The target is LYR motif-containing protein 2 from Microgastrinae.

Target sequence: MLNKISSSSMNLKQFLVRQQVITLYRNILRTIRKIPAKEDQNYFLDWARSEFKANKSITDEFAIKSLIVHGENSMKELEKNLNYSK

Starting nanobody, numbered sequentially rather than by an antibody scheme: QVQLQESGGGLVQAGGSLRLSCAASGNTSSINIMGWYRQAPGKEREFVAGILSDMTSYADSVKGRFTISRDNAKNTVYLQMNSLKPEDTAVYYCAAKNISSDDRYWGQGTQVTVSS

Here is the predicted structure of the unmutated complex.
Amino acid sequence: MLNKISSSSMNLKQFLVRQQVITLYRNILRTIRKIPAKEDQNYFLDWARSEFKANKSITDEFAIKSLIVHGENSMKELEKNLNYSK
Amino acid sequence: QVQLQESGGGLVQAGGSLRLSCAASGNTSSINIMGWYRQAPGKEREFVAGILSDMTSYADSVKGRFTISRDNAKNTVYLQMNSLKPEDTAVYYCAAKNISSDDRYWGQGTQVTVSS
């Protein structure tokens, strides 16, 4: 059960956290576009879609925050490998 | 400069499991993507699974059945293959590359045969 409603502030908080996920997803896609090989871009697009597909149905705040932490760490790793790899 | 050695292939009945391993050696400092491809007789080599850090991607045909993982300390990638089907019969190749490069290193391949 992912729908948890206890107050108006909880609903607003869920909305704000969901906006964080959307922004994160857009940033991840932007980073993926920097990858030189198109085949590699497609692999990471598949990864991103799989990671964020369930986001549309998730309303549990804890589960959404866990997705955000995972996505942020993944984006940092991708950027690190793009900027410092040779 | 990078050498890849696969192991773990073999003959298995449909529904069974196998775990493939691929160890990387040589000048591995710039290798950040590792993965698996496969080639069935008379077909082109196709992508199976890839990994960079904990970011994974899978071919649709293997999603839910195969899991890729990596031991960074050993420069080793694994492919856990469950619920195997005769369609999975192929030579499985380990691949490694730098994400900033078009070049890819290949292993020699390991045969996986799934009998019904």

All structures and mutation effects described here come from computation, not from experiment.

## Design 1: Ser100→Gly

Ser100→Gly, in the nanobody's CDR3, ranks level with the starting sequence, which remains the template, the best design so far and the one being mutated. Serine only grazes the target's Pro36, Asn81, Leu82 and Ser85, and glycine just brushes Pro36 and Asp40. The serine side chain apparently contributes little.

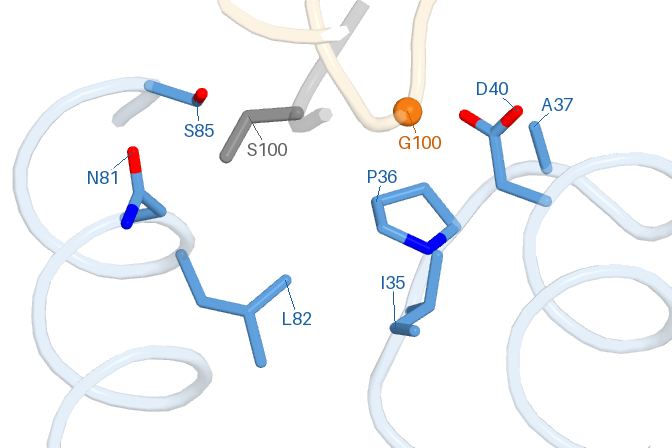
Ser100→Gly near target Pro36, Asp40, Asn81, Leu82 and Ser85, with the old residue gray, the new one orange and the target's residues blue. Each close-up shows one of several predicted models, with close polar atoms joined by dashes; only those that persist from model to model count as bonds in the text.

## Design 2: Lys97→His

With Lys97→His in CDR3, the design ranks far lower. The lysine lies against the target's Asp40 and forms a salt bridge with it, whereas the histidine variant cannot be placed reliably on the target. Histidine is shorter and mostly uncharged at neutral pH, so it probably lacks both the reach and the charge to serve this aspartate.

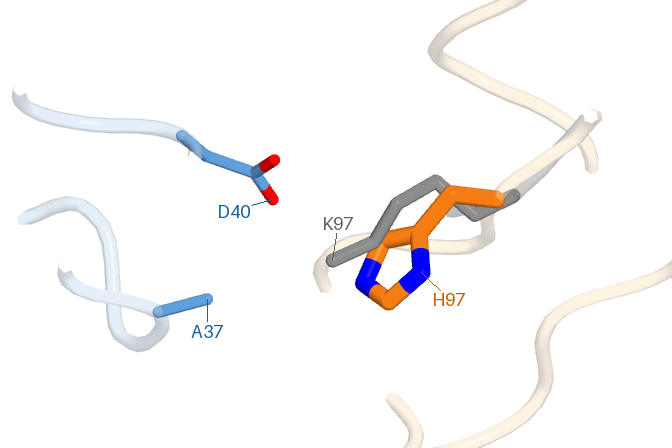
Lys97→His overlaid on the template's pose, beside target Ala37 and Asp40.

## Design 3: Leu52→Phe/Ser100→Ala/Ser101→Glu

The combination Leu52→Phe/Ser100→Ala/Ser101→Glu ranks higher and becomes the template. In CDR2, Leu52 rests against the target's Phe44 and Asn81. Phenylalanine keeps both, extends to Glu77 and Leu78, and makes a backbone hydrogen bond to Tyr43. In CDR3, Ala100 settles against target Leu82, while Glu101 skims Pro36 and Asp40 where serine had no lasting contact.

Elsewhere, binder Ile33 gains packing with target Tyr43, and binder Met55 and Ile99 lose it with target Leu78 and Ile35, respectively. A broad aromatic ring covering more helical surface is a plausible source of the gain, but the three mutations arrive together and none can be credited alone.

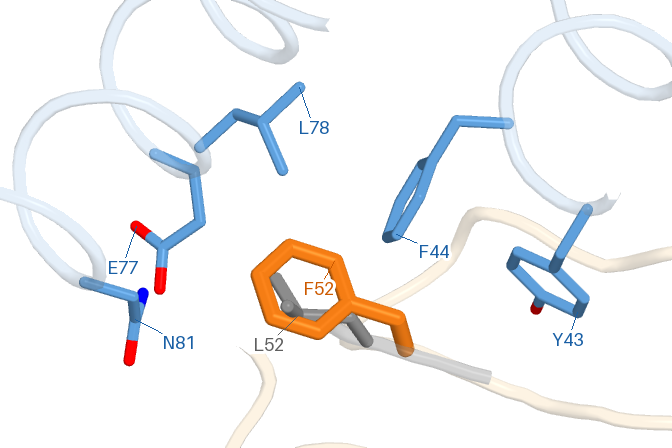
Leu52→Phe among target Tyr43, Phe44, Glu77, Leu78 and Asn81.

## Design 4: Ile51→Val

Ile51→Val in CDR2 leaves the ranking about where it was, and the template keeps isoleucine. Both residues hydrogen-bond to the target's Tyr43 through their backbone. That contact does not use the side chain, which may be why a slightly smaller β-branched residue does just as well.

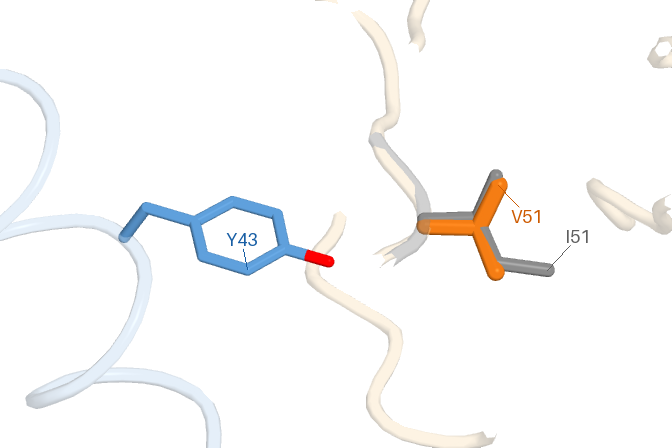
Ile51→Val beside target Tyr43.

## Design 5: Ile51→Tyr/Phe52→Tyr/Tyr58→Leu

Three CDR2 mutations, Ile51→Tyr/Phe52→Tyr/Tyr58→Leu, together rank far lower. In the template, Ile51 makes its backbone bond to target Tyr43, Phe52 covers the target patch around Phe44 and Leu78, and Tyr58 hardly reaches target Asp46. The variant has no dependable pose to compare. A bulky ring at 51 could distort the loop, or a hydroxyl at 52 could be costly to bury, but neither effect can be separated from the change at 58.

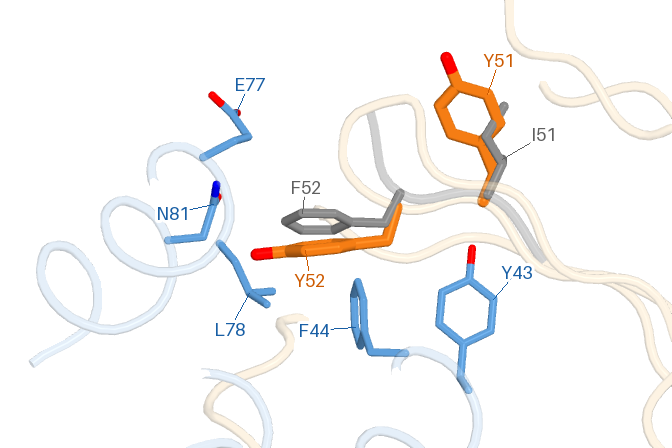
Phe52→Tyr and Ile51→Tyr overlaid on the template's pose, with target Tyr43, Phe44, Glu77, Leu78 and Asn81.

## Design 6: Asn98→Gly

The CDR3 mutation Asn98→Gly ranks lower. Asparagine hydrogen-bonds to the target's Ser85, and with glycine the placement of the nanobody becomes uncertain. Besides removing the polar side chain, glycine frees the backbone, which may unsettle the loop between two of the binder's contact residues, Lys97 and Ile99.

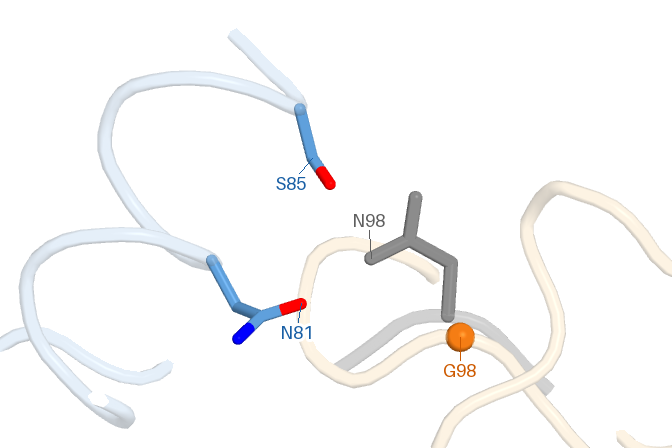
Asn98→Gly near target Asn81 and Ser85.

## Design 7: Ser57→Lys

Ser57→Lys in CDR2 makes no real difference to the rank and is not carried forward. Serine sits against the target's Tyr43 and hydrogen-bonds to Asp46; lysine lies along both and forms a salt bridge with Asp46. Meanwhile, binder Lys63 loses its own bridge to that aspartate, and binder Phe52 loses its backbone bond to Tyr43. The new ion pair looks like an exchange with no net benefit.

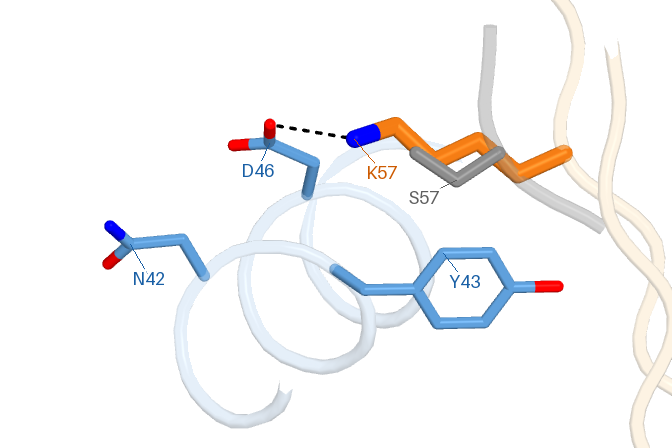
Ser57→Lys with target Asn42, Tyr43 and Asp46.

## Design 8: Asn98→Arg

The design carrying Asn98→Arg ranks lower than the template. The hydrogen bond to target Ser85 gives way to a glancing contact. Binder Ile99 regains its packing with target Ile35, but binder Ile33 comes away from target Tyr43. The long, charged side chain finds no firm partner, and the shifts elsewhere suggest that asparagine better supports the way the loop sits.

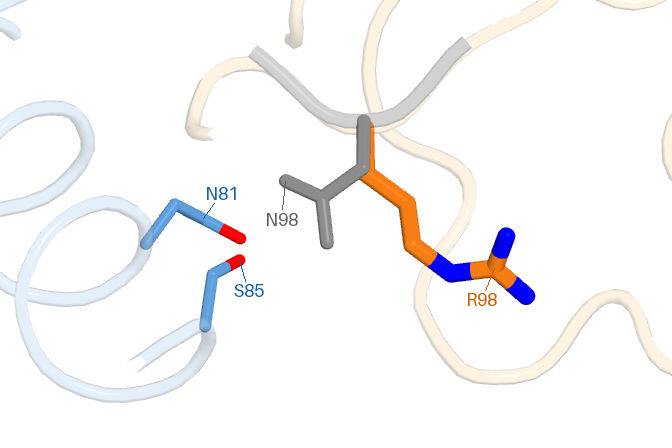
Asn98→Arg near target Asn81 and Ser85.

## Design 9: Asp102→Thr

Asp102→Thr, further along CDR3, ranks higher and is taken into the template. Aspartate only skirts Pro36 and Ala37 in a target loop, while threonine packs against Pro36. Its methyl group probably suits the nonpolar proline ring better than a carboxylate does. Shedding a negative charge may also help near the target's acidic Glu39 and Asp40.

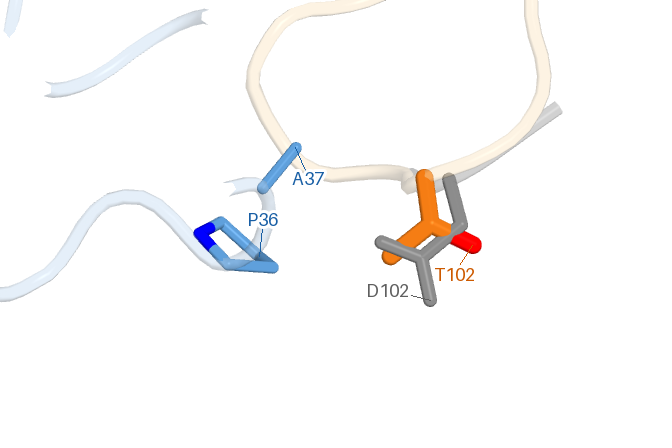
Asp102→Thr beside target Pro36 and Ala37.

## Design 10: Ile33→Leu

In CDR1, Ile33→Leu ranks higher, giving a new template. Isoleucine contacts the target's Tyr43 and Phe44, whereas leucine packs against Tyr43 alone, so the contacts do not explain the gain. Moving the side chain's branch one carbon outward may allow a more comfortable fit against the aromatic ring.

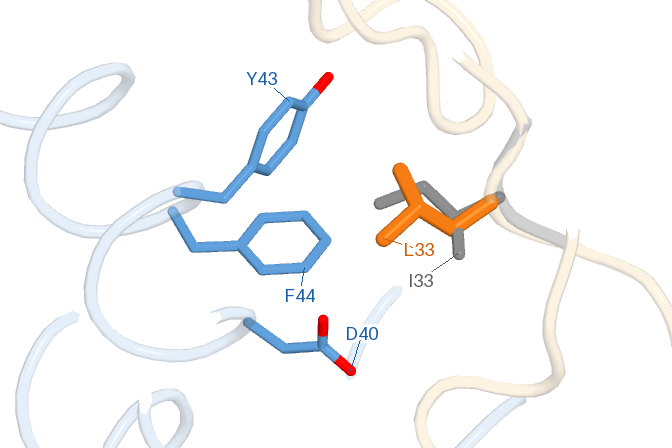
Ile33→Leu with target Asp40, Tyr43 and Phe44.

## Design 11: Gly50→Lys

Introducing Gly50→Lys into CDR2 lowers the rank. Glycine makes a backbone hydrogen bond to the target's Tyr43; lysine lies against that ring and forms salt bridges with Glu39 and Asp40. However, binder Phe47 loses its packing with Tyr43, binder Ile51 its backbone bond to the same residue, and binder Arg104 its bridge to Asp40. The long side chain seems to disturb the tyrosine's surroundings while competing for acids that already have partners.

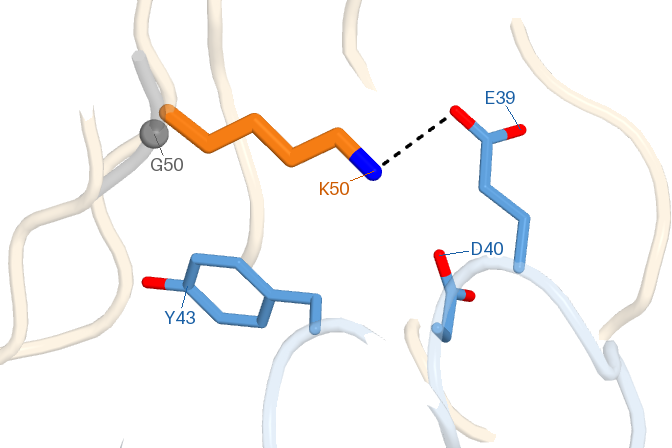
Gly50→Lys with target Glu39, Asp40 and Tyr43.

## Design 12: Leu33→Pro

Leu33→Pro ranks far lower. Leucine rests against the target's Tyr43, and the proline variant yields no trustworthy arrangement of the complex. Proline has less reach, lacks a backbone NH and restricts the main chain, so it could both remove the packing and deform this end of CDR1.

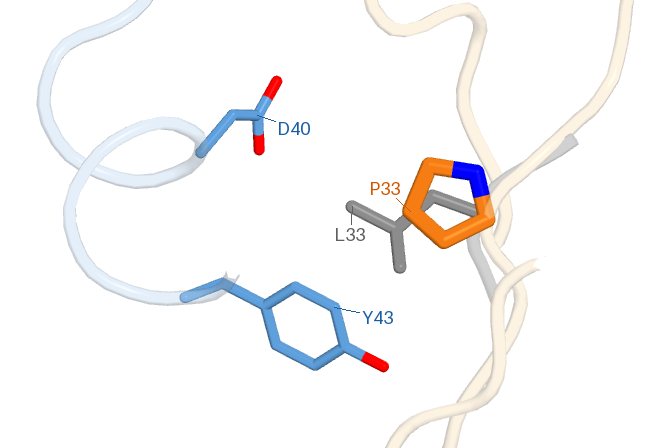
Leu33→Pro near target Asp40 and Tyr43.

## Design 13: Thr56→Glu

After Thr56→Glu in CDR2, the rank is essentially unchanged, and threonine stays. Either residue makes only marginal contact with the target's Tyr43 and Trp47. The position appears peripheral enough to accept extra length and a negative charge without consequence.

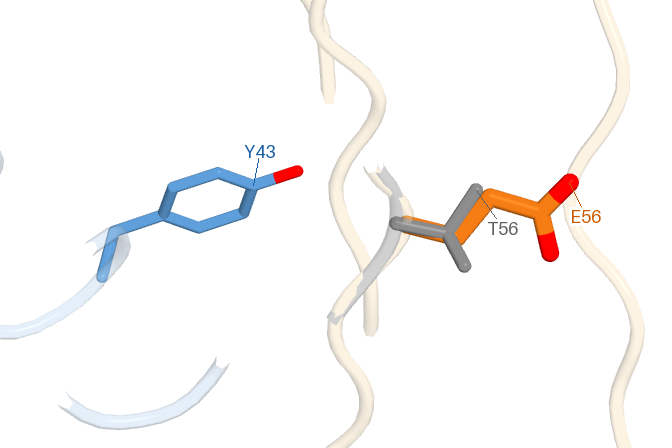
Thr56→Glu near target Tyr43.

## Design 14: Phe52→Leu/Ala100→Leu/Glu101→Ser

Phe52→Leu/Ala100→Leu/Glu101→Ser, which restores two starting residues and enlarges a third position, ranks lower. Leu52 holds on to the target's Phe44 but gives up Glu77, Leu78 and Asn81. Leu100 adds target Pro36 to alanine's contacts with Leu82 and Ser85, and Ser101 loses glutamate's faint contacts. Binder Ser57 gains packing, and binder Lys63 a salt bridge, with target Asp46.

These additions do not make up the difference. The result fits a role for the ring at 52, although the other two mutations could also contribute to the drop.

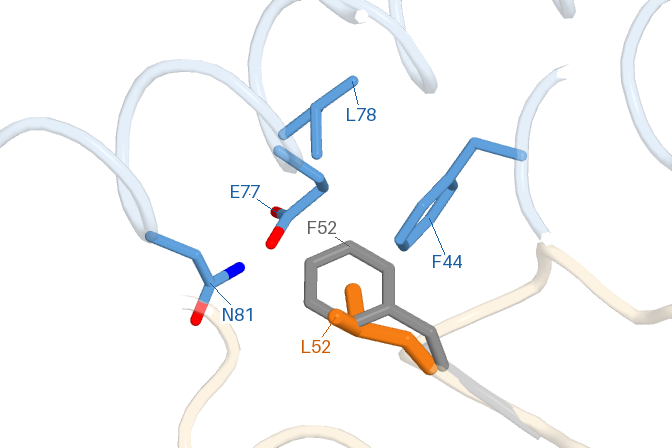
Phe52→Leu among target Phe44, Glu77, Leu78 and Asn81.

## Design 15: Phe52→Ile

On its own, Phe52→Ile ranks far lower. Isoleucine still meets the target's Phe44 and Asn81 but no longer reaches Glu77 or Leu78. This single mutation isolates position 52 and shows that hydrophobicity alone is not enough. The likely requirement is a long, flat side chain that spans the patch, which a short, β-branched one cannot do.

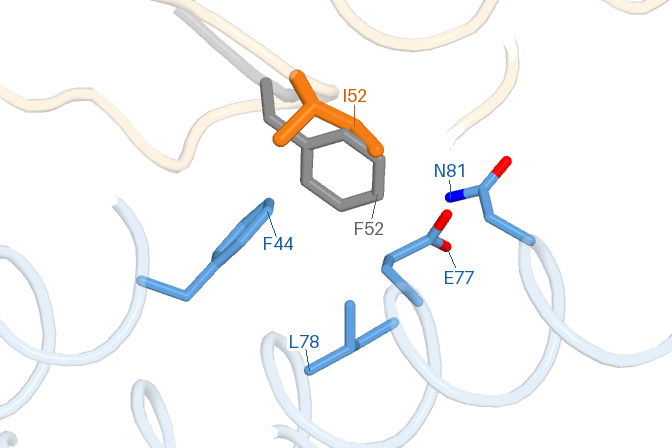
Phe52→Ile among target Phe44, Glu77, Leu78 and Asn81.

## Design 16: Ser53→Ala

Ser53→Ala in CDR2 ranks on a par with the template and is not adopted. Serine scarcely meets the target's Glu77, while alanine packs against it. A methyl group beside a flexible, charged side chain presumably buries too little surface to matter.

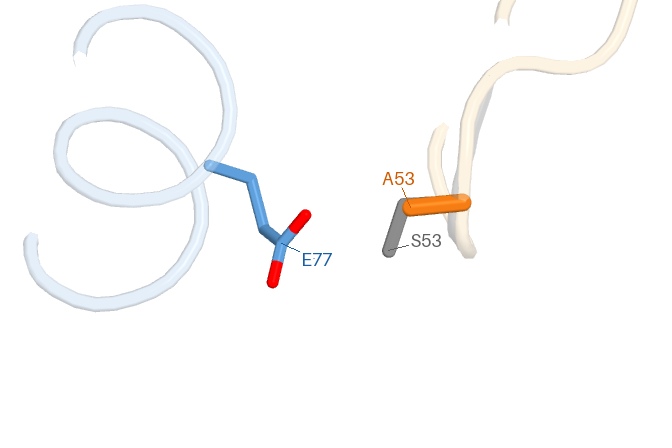
Ser53→Ala beside target Glu77.

## Design 17: Ser57→Asp

The rank holds roughly steady with Ser57→Asp, so the template retains serine. Aspartate keeps the packing against target Tyr43 but replaces the hydrogen bond to Asp46 with a close contact between like charges. With lysine bringing no gain here and aspartate no clear penalty, the site seems insensitive to charge, perhaps because solvent screens it.

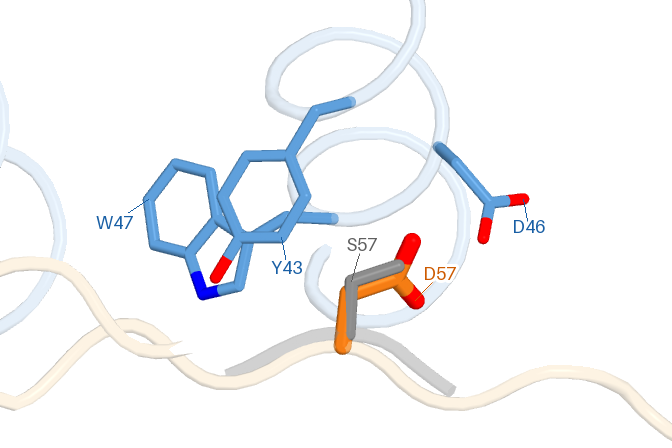
Ser57→Asp with target Tyr43, Asp46 and Trp47.

## Design 18: Gly50→Asn

Gly50→Asn ranks about the same as the template, which keeps glycine. Asparagine packs against the target's Tyr43 in place of glycine's backbone bond. Around that tyrosine, binder Tyr37 and Ser57 gain hydrogen bonds, binder Leu33 loses its packing, and binder Ile51 and Met55 lose their backbone bonds. Binder Lys63 also recovers its salt bridge with target Asp46. Position 50 can therefore hold a modest, neutral side chain, with gains and losses that appear to cancel.

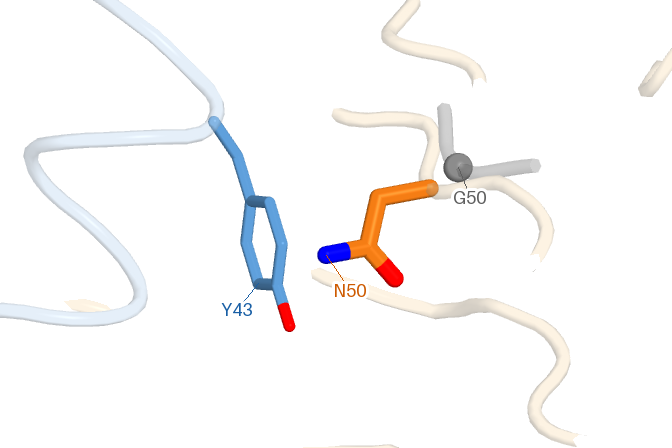
Gly50→Asn beside target Tyr43.

## Design 19: Asn98→Ser/Glu101→His/Arg104→Trp

With Asn98→Ser/Glu101→His/Arg104→Trp in CDR3, the design ranks lower. Ser98 hydrogen-bonds to the target's Ser85, which Asn98 only grazes in this template. His101 remains as peripheral as glutamate, and binder Thr102 gains contact with target Ala37. At 104, arginine's salt bridges to target Glu39 and Asp40 are replaced by a hydrogen bond from tryptophan to Glu39. Losing that charge pairing is a reasonable explanation, though it is not tested separately.

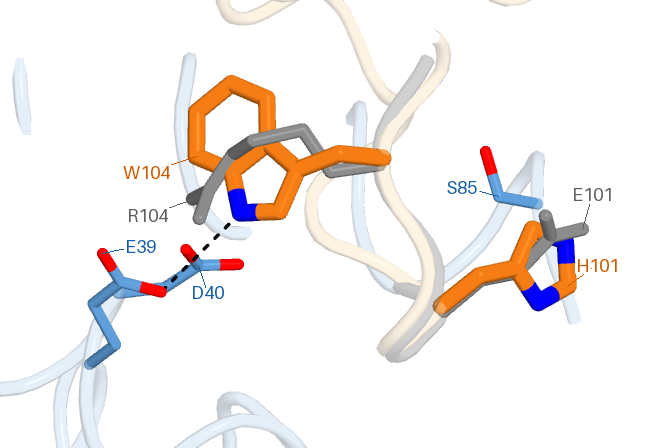
Arg104→Trp and Glu101→His with target Glu39, Asp40 and Ser85.

## The resulting nanobody

The best overall is design 10, which carries Ile33→Leu/Leu52→Phe/Ser100→Ala/Ser101→Glu/Asp102→Thr. It ranks far higher than the starting nanobody, and its interface is predicted with moderate confidence.

Its sequence: QVQLQESGGGLVQAGGSLRLSCAASGNTSSINLMGWYRQAPGKEREFVAGIFSDMTSYADSVKGRFTISRDNAKNTVYLQMNSLKPEDTAVYYCAAKNIAETDRYWGQGTQVTVSS

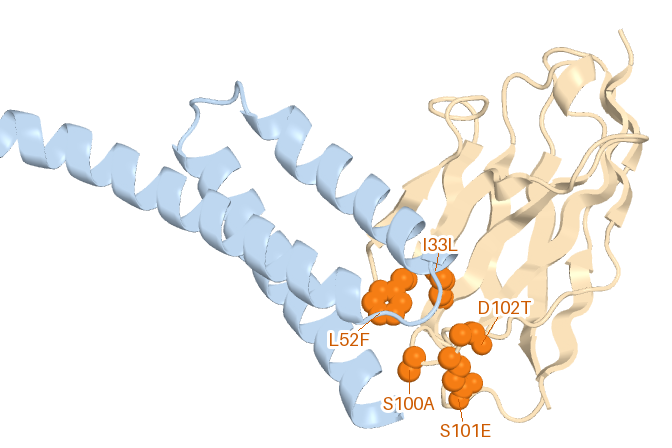
The whole final complex, with the target pale blue, the binder pale orange and the side chains that differ from the start as orange spheres.

## What the target wants from a binder

The predictions favor close nonpolar packing on the target's helices. Binder position 52 does best with phenylalanine, spanning target Phe44, Glu77, Leu78 and Asn81, and position 33 with leucine against target Tyr43. The binder's Phe47, Met55 and Ile99 add to this surface, though none is varied. In CDR3, threonine at 102 suits target Pro36 better than aspartate does. Alanine at 100 fits against target Leu82 and Ser85, but its individual benefit is unresolved.

They also favor positive charge opposite the target's Glu39 and Asp40. The evidence is direct for binder Lys97 and suggestive for Arg104. Asparagine is worth keeping at binder position 98 despite its light contact, possibly for the sake of loop shape.

The binder substitutions to avoid are isoleucine at 52, histidine at 97 and proline at 33, followed by lysine at 50 and glycine or arginine at 98. Positions 53, 56 and 57 tolerate the replacements tried without improving, as do 51 with valine and 50 with asparagine. An extra salt bridge is not expected to strengthen binding here when it displaces existing contacts around the target's Tyr43 and its acidic neighbors.